# Side-chain substitutions in a minibinder against a bacterial cupin domain

A surface that mixes small nonpolar patches, exposed backbone and charges of both signs asks a binder to cover the first without leaving the others short of partners. The site considered here, on a bacterial (S)-ureidoglycine aminohydrolase cupin domain-containing protein, is of this kind. All structures and binding effects described below come from computation, and none has been measured.

Target sequence: MSLLKTIDPHPSFAPQESGPLPERLISGAPAYKTWVQDAARGETVKTGVWEATPGETRSVKGELFEFCHILSGVIEITPDGGRPVIYKAGDSFVMKPGFVGVWKTIETVRKIYLTVS

Starting minibinder, 83 residues: MRLERLLAEEGARILRAWRVAVEKRGRRYVLYVYLADFGGRYGLVQREEARPRREPFYYPLEPGDDPEAVLAEFVAVFLEEVQ

On the target, P20, L21 and P22 form a nonpolar stretch near R24, while acidic E43 lies close to basic K46. Each variant is made from, and compared with, the best design so far, called the template. All substitutions are in the binder.

## Q83->T

The binder's terminal residue, Q83, only grazes target D38. Threonine here brings a large predicted loss, and the binder can no longer be placed reliably. Its shorter, branched side chain may suit the terminus poorly, but so faint an original contact does not explain the size of the effect.

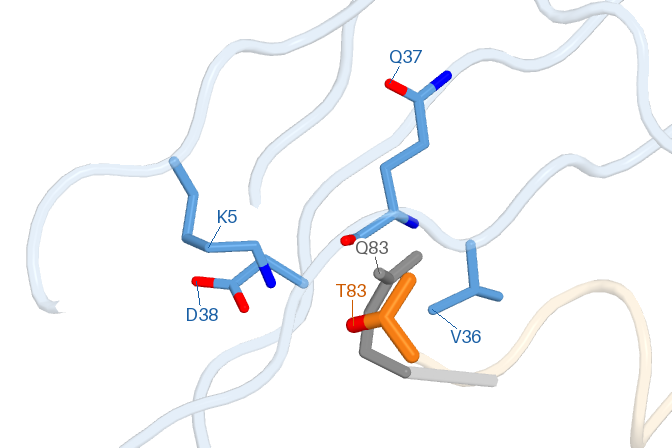
Q83->T overlaid on the template's pose, with the old side chain in gray, the new in orange, and target K5, V36, Q37 and D38 in blue. These views use one predicted model apiece and draw its polar contacts as dashes; the discussion ignores those that don't recur across predictions.

## E81->V and Q83->M

E81, in helix 2, rests against target V36, while Q83 lies at the edge of target D38. The pair is strongly disfavored by the calculation. No dependable complex emerges; making this polar end of the binder more hydrophobic may be responsible, though the two effects cannot be separated.

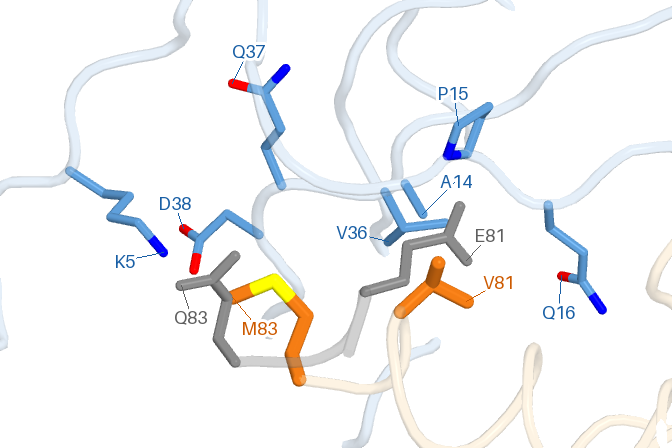
E81->V and Q83->M with target K5, A14 to Q16 and V36 to D38.

## R54->A

Loop residue R54 hydrogen-bonds to target T115 and lies against the similarly charged target K46. With alanine, the score is essentially unchanged, and the template stays. A54 has no persistent contact, while binder F38 gains target L21 and binder E10 loses target E23. Relief of charge repulsion may offset the lost hydrogen bond.

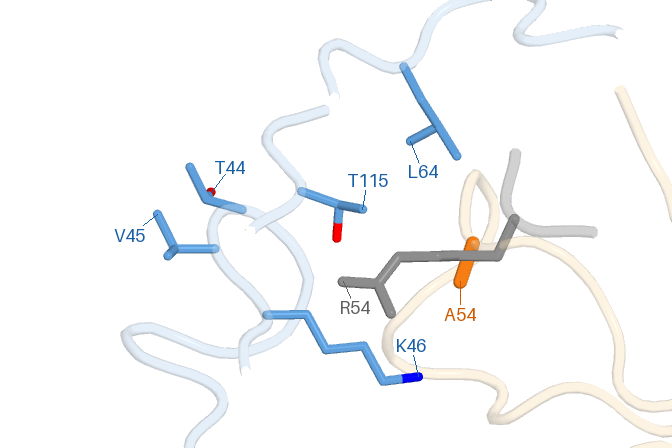
R54->A with target T44 to K46, L64 and T115.

## R51->V and F78->Y

From its loop, R51 hydrogen-bonds to the backbone of target G42 and E43, forms a salt bridge with E43 and lies against K46. Binder F78, in helix 2, has no lasting target contact. The modelled interface deteriorates sharply, leaving no trustworthy binding geometry. Valine cannot supply arginine's polar interactions, but an effect of tyrosine on the binder's fold is also possible.

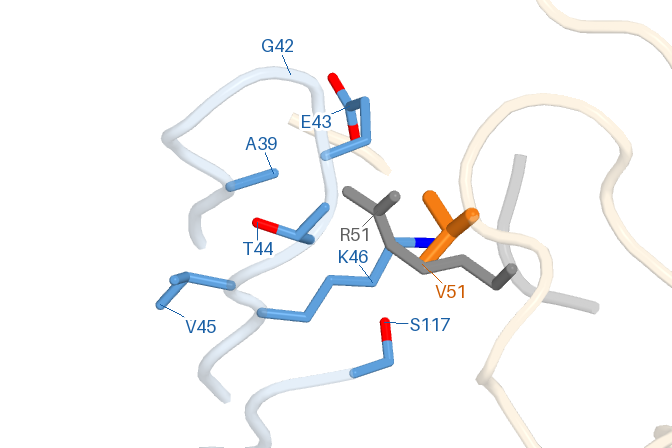
R51->V overlaid on the template's pose, with target A39, G42 to K46 and S117.

## R54->A and E81->N

R54 contacts target K46 and T115, and E81 contacts only target V36. This variant is far superior by the score and becomes the template. N81 nestles against target F13, Q16 and V36 and hydrogen-bonds to the backbone of A14 and V36; binder E80 also bonds to that A14 backbone. Because R54->A alone is neutral, the gain is best assigned to E81->N. A shorter polar side chain probably fits this stretch of exposed backbone better than glutamate does.

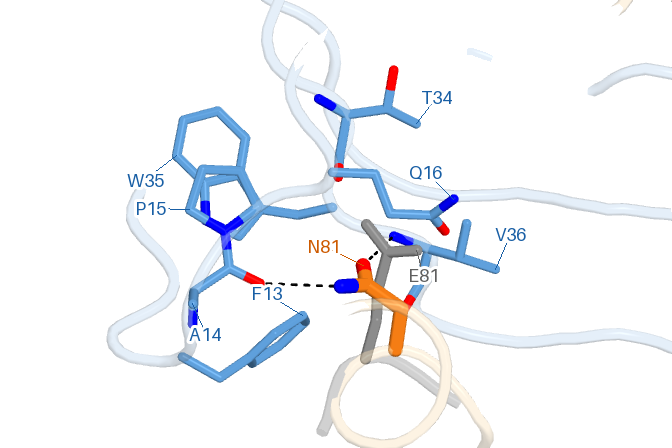
E81->N with target F13 to Q16 and T34 to V36.

## R27->E and R51->W

R27, in strand 2, forms a salt bridge with target E43. R51 lies against target E43 and K46 and hydrogen-bonds to T115 and the E43 backbone. The result is a predicted loss. E27 makes no steady contact, and W51 covers target A39, E43 and K46 without hydrogen bonds. The added packing apparently fails to replace the polar interactions lost at the two positions.

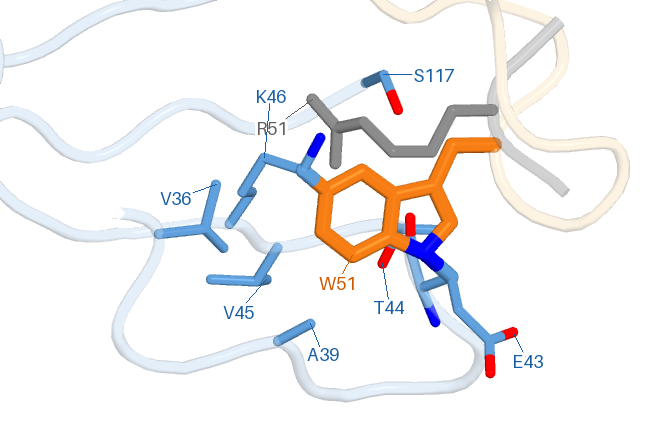
R51->W with target V36, A39, E43 to K46 and S117.

## F38->A

The ring of F38, in strand 2, sits on target L21 and P22. Alanine is heavily disfavored by the calculation, which finds no reliable placement for the binder. A methyl group is presumably too small to cover this nonpolar patch.

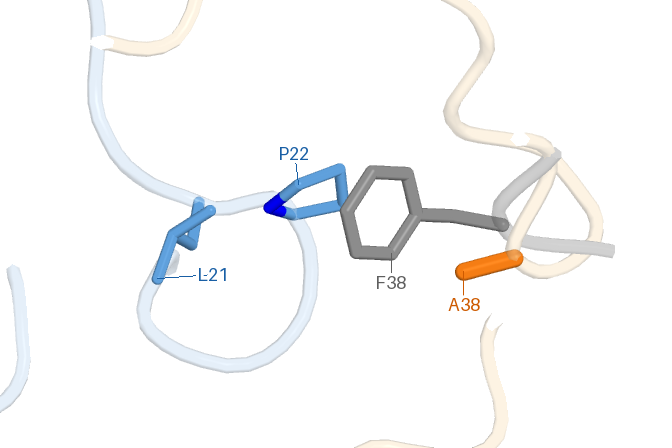
F38->A overlaid on the template's pose, with target L21 and P22.

## R41->F

R41, in strand 3, makes marginal contact with target P22. The phenylalanine variant is far inferior by the score, and its position on the target is uncertain. The contacts offer no explanation, but proximity to a nonpolar patch evidently does not ensure that an aromatic ring will help.

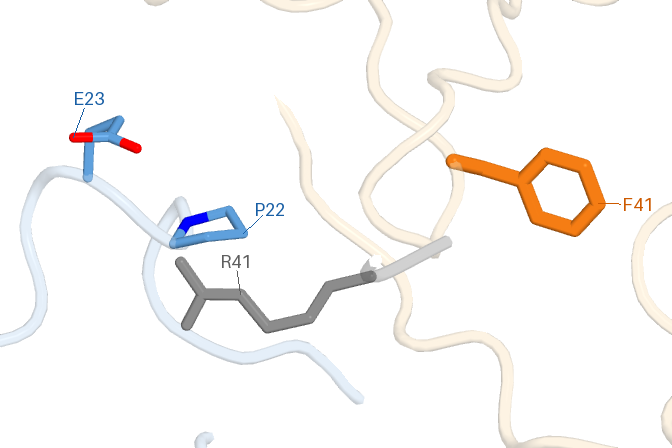
R41->F overlaid on the template's pose, with target P22 and E23.

## A50->L and R51->E

Both loop residues lie against target E43, and R51 also reaches target K46 and T115. The modelled interface deteriorates. L50 merely brushes target G42 and E43, while E51 forms a salt bridge with target K46 but brings its negative charge close to E43. Either that repulsion or leucine's bulk could account for the loss.

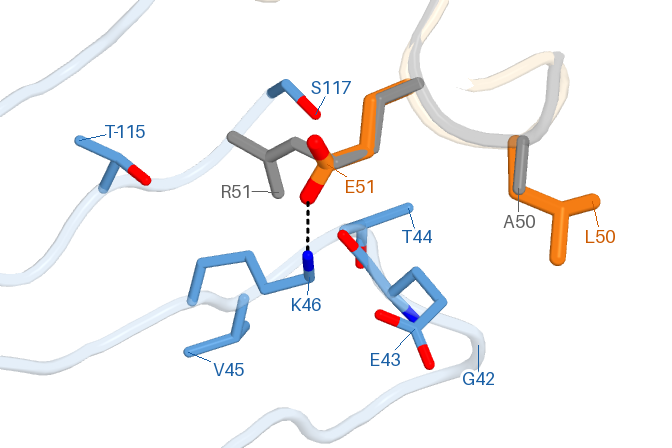
A50->L and R51->E with target G42 to K46, T115 and S117.

## Y58->S

Y58, in strand 4, shares a backbone-to-backbone hydrogen bond with target G19 and lies along the stretch from G19 to P22. A large predicted loss follows, with no well-defined complex. Serine retains the backbone groups needed for that bond, so the missing aromatic ring is the likely cause.

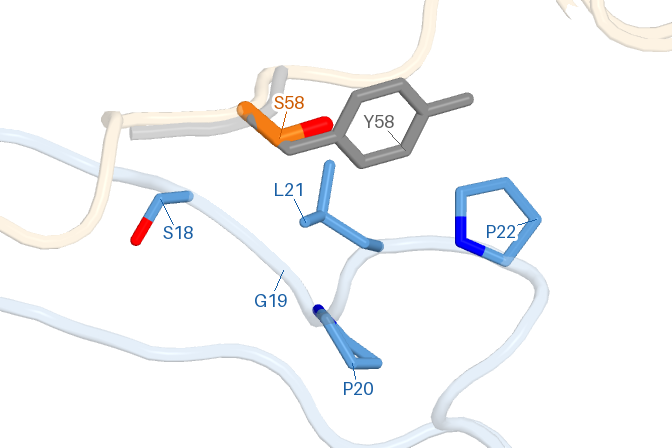
Y58->S with target S18 to P22.

## Y29->H

Y29, in strand 2, scarcely reaches target E43. Histidine is favored by the calculation and is carried forward. H29 settles against target E43, as does binder V82, and binder Q83 gains contact with target A39 and a backbone hydrogen bond to E43. Binder R27 loses its salt bridge. The smaller polar ring may sit more easily beside the carboxylate, although the benefit could also lie in the rearranged terminus.

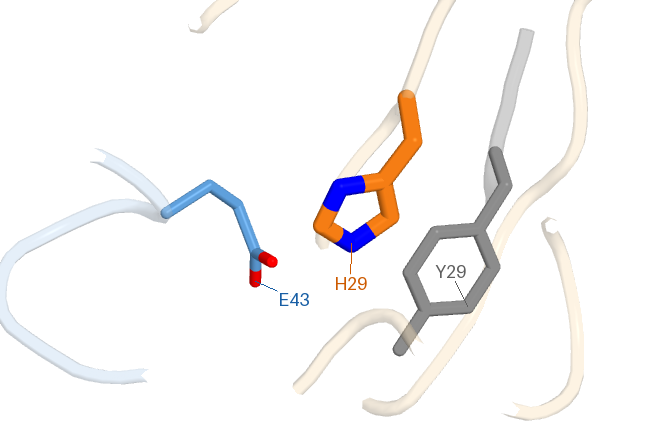
Y29->H with target E43.

## R51->D

In this template, R51 hydrogen-bonds to target T115 and the backbone of E43 and T44, and lies against E43 and K46. Aspartate gives neither a predicted gain nor a loss and is not retained. D51 forms a salt bridge with target K46 and a hydrogen bond to S117, while several binder contacts with target E43 lapse. This mixed-charge region seems to accept either sign if the side chain finds suitable partners.

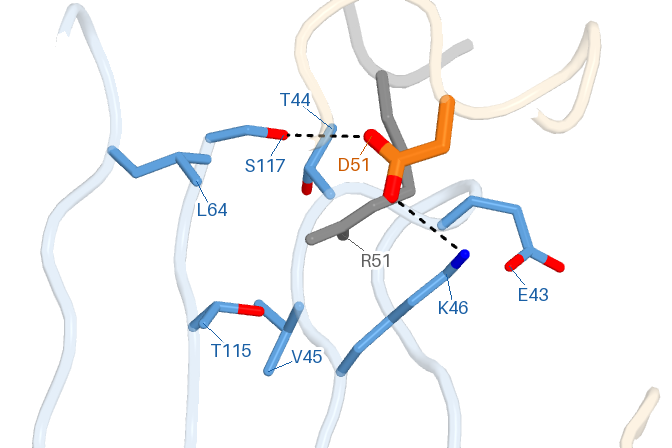
R51->D with target E43 to K46, L64, T115 and S117.

## E55->M

Loop residue E55 forms a salt bridge with target R24. The methionine variant is about level by the score, so the template stands. M55 only skims target L21, R24 and V60. The salt bridge may contribute little, as is common near solvent, or contacts gained by binder Y58 and N81 may compensate.

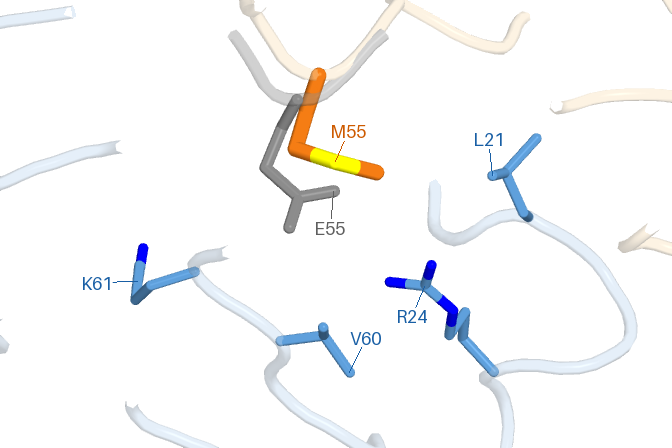
E55->M with target L21, R24, V60 and K61.

## R51->P and R53->I

R51 hydrogen-bonds to target E43, T44 and T115; R53, in the same loop, pairs with target E63 and touches S117. The modelled interface deteriorates markedly. P51 makes only glancing contact with target S117, and I53 has no stable partner. Removing both sets of polar interactions probably loosens the loop's hold, and proline may also distort its backbone.

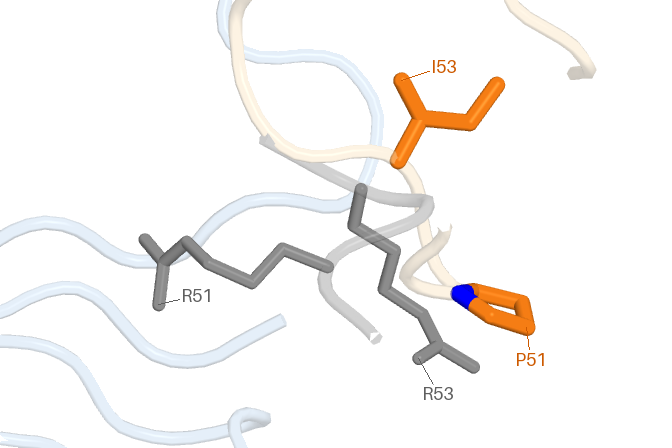
R51->P and R53->I, with the template overlaid on the variant's pose and no target residue near enough to draw.

## R53->K and V82->H

R53 contacts target S117 and forms a salt bridge with E63, while V82, in the terminal loop, leans on target E43. The combination is disfavored by the calculation. K53 keeps the salt bridge but loses target S117. H82 hydrogen-bonds to target K46 and meets V36, against which binder N81 no longer packs. Lysine's shorter reach or histidine's crowding of N81 could be responsible.

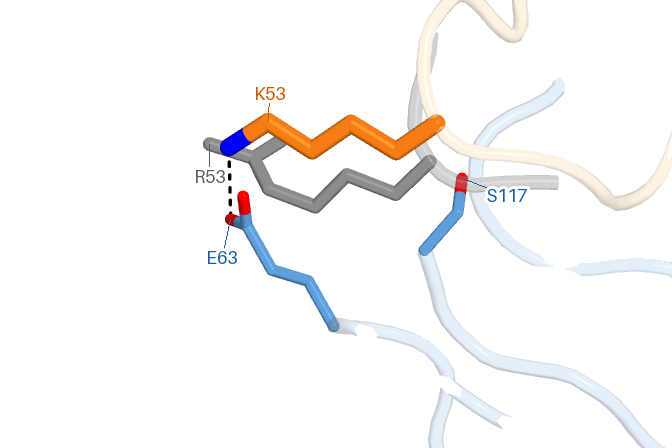
R53->K with target E63 and S117.

## F74->K

F74, in helix 2, is in slight contact with target Q16. Lysine yields a predicted gain and joins the template. K74 only just reaches target E17, while binder Y58 regains packing with target G19 and binder Y59 gains target S18. Binder H29 and V82 lose target E43. A positive charge near acidic E17 may suit this rim better than a phenyl ring, although no salt bridge appears.

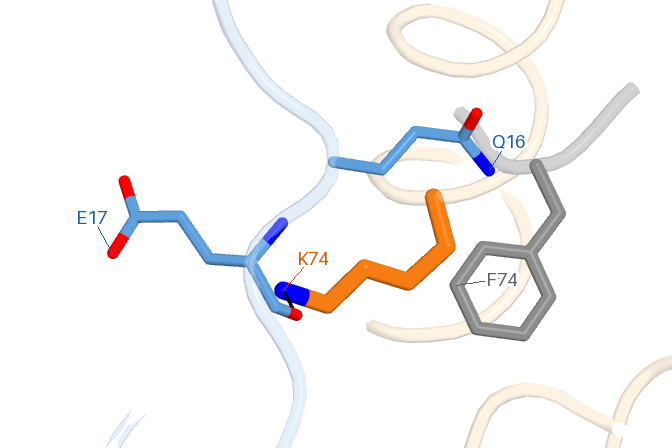
F74->K with target Q16 and E17.

## F38->M

F38 continues to cover target L21 and P22. Methionine is inferior by the score. M38 reaches the same two residues, though binder V77 loses contact with target A14. Taken with the larger loss for alanine, this suggests that nonpolar bulk helps here and that a flat, rigid ring serves better than a flexible chain.

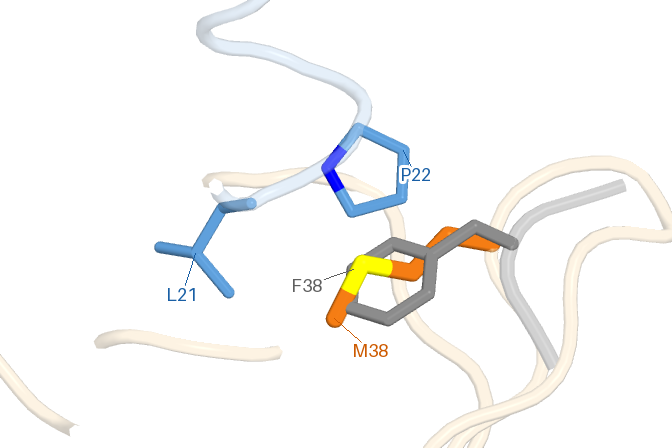
F38->M with target L21 and P22.

## E10->S and N81->D

E10, in helix 1, lies against target L21 and forms a salt bridge with R24. N81 contacts target F13, Q16 and V36 and bonds to the A14 and V36 backbone. The calculation shows no clear preference, and the template is kept. S10 grazes target E23, D81 retains only packing against target V36, and binder Y59 gains a hydrogen bond to target Q16. That bond may compensate, or short length may matter more at position 81 than the amide itself.

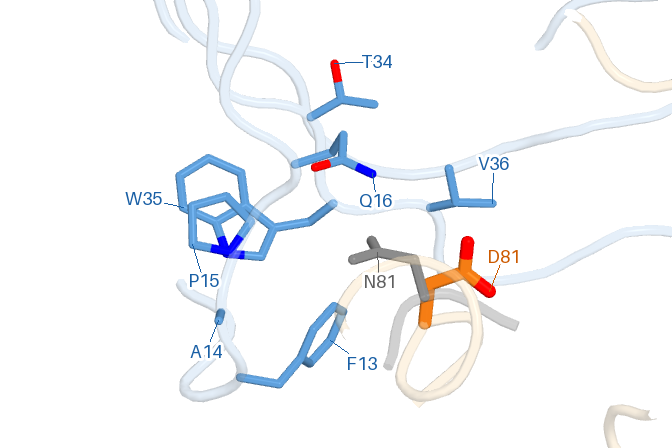
N81->D with target F13 to Q16 and T34 to V36.

## The resulting design and the target's preferences

The best design carries Y29->H, R54->A, F74->K and E81->N. It is far superior to the start by the score, and its interface is predicted with confidence.

Final sequence: MRLERLLAEEGARILRAWRVAVEKRGRRHVLYVYLADFGGRYGLVQREEARPRAEPFYYPLEPGDDPEAVLAEKVAVFLENVQ

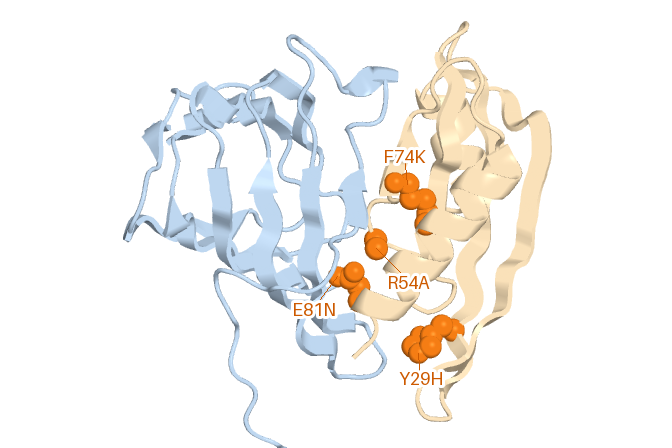
The final complex, with the target in pale blue, the binder in pale orange and the side chains that differ from the start as orange spheres.

The predictions favor aromatic rings at binder positions 38 and 58, covering the nonpolar patch around target L21 and P22. Small side chains at either position bring large predicted losses, and methionine only partly replaces F38. Beside target V36, position 81 is best served by a short polar residue, with asparagine preferred to glutamate and aspartate tolerated in one paired variant. At the rim, the calculation favors histidine at 29, near target E43, and lysine at 74, near target E17.

In the loop facing target E43, K46 and E63, the predictions favor side chains that find polar partners: arginine or aspartate at 51, and probably arginine at 53. Nonpolar replacements at these two positions look best avoided, though that evidence comes entirely from paired substitutions. Positions 54 and 55 are more permissive. Sparse contact, however, does not make a position free to change: the predictions favor keeping R41 and Q83, where single substitutions leave no reliable complex.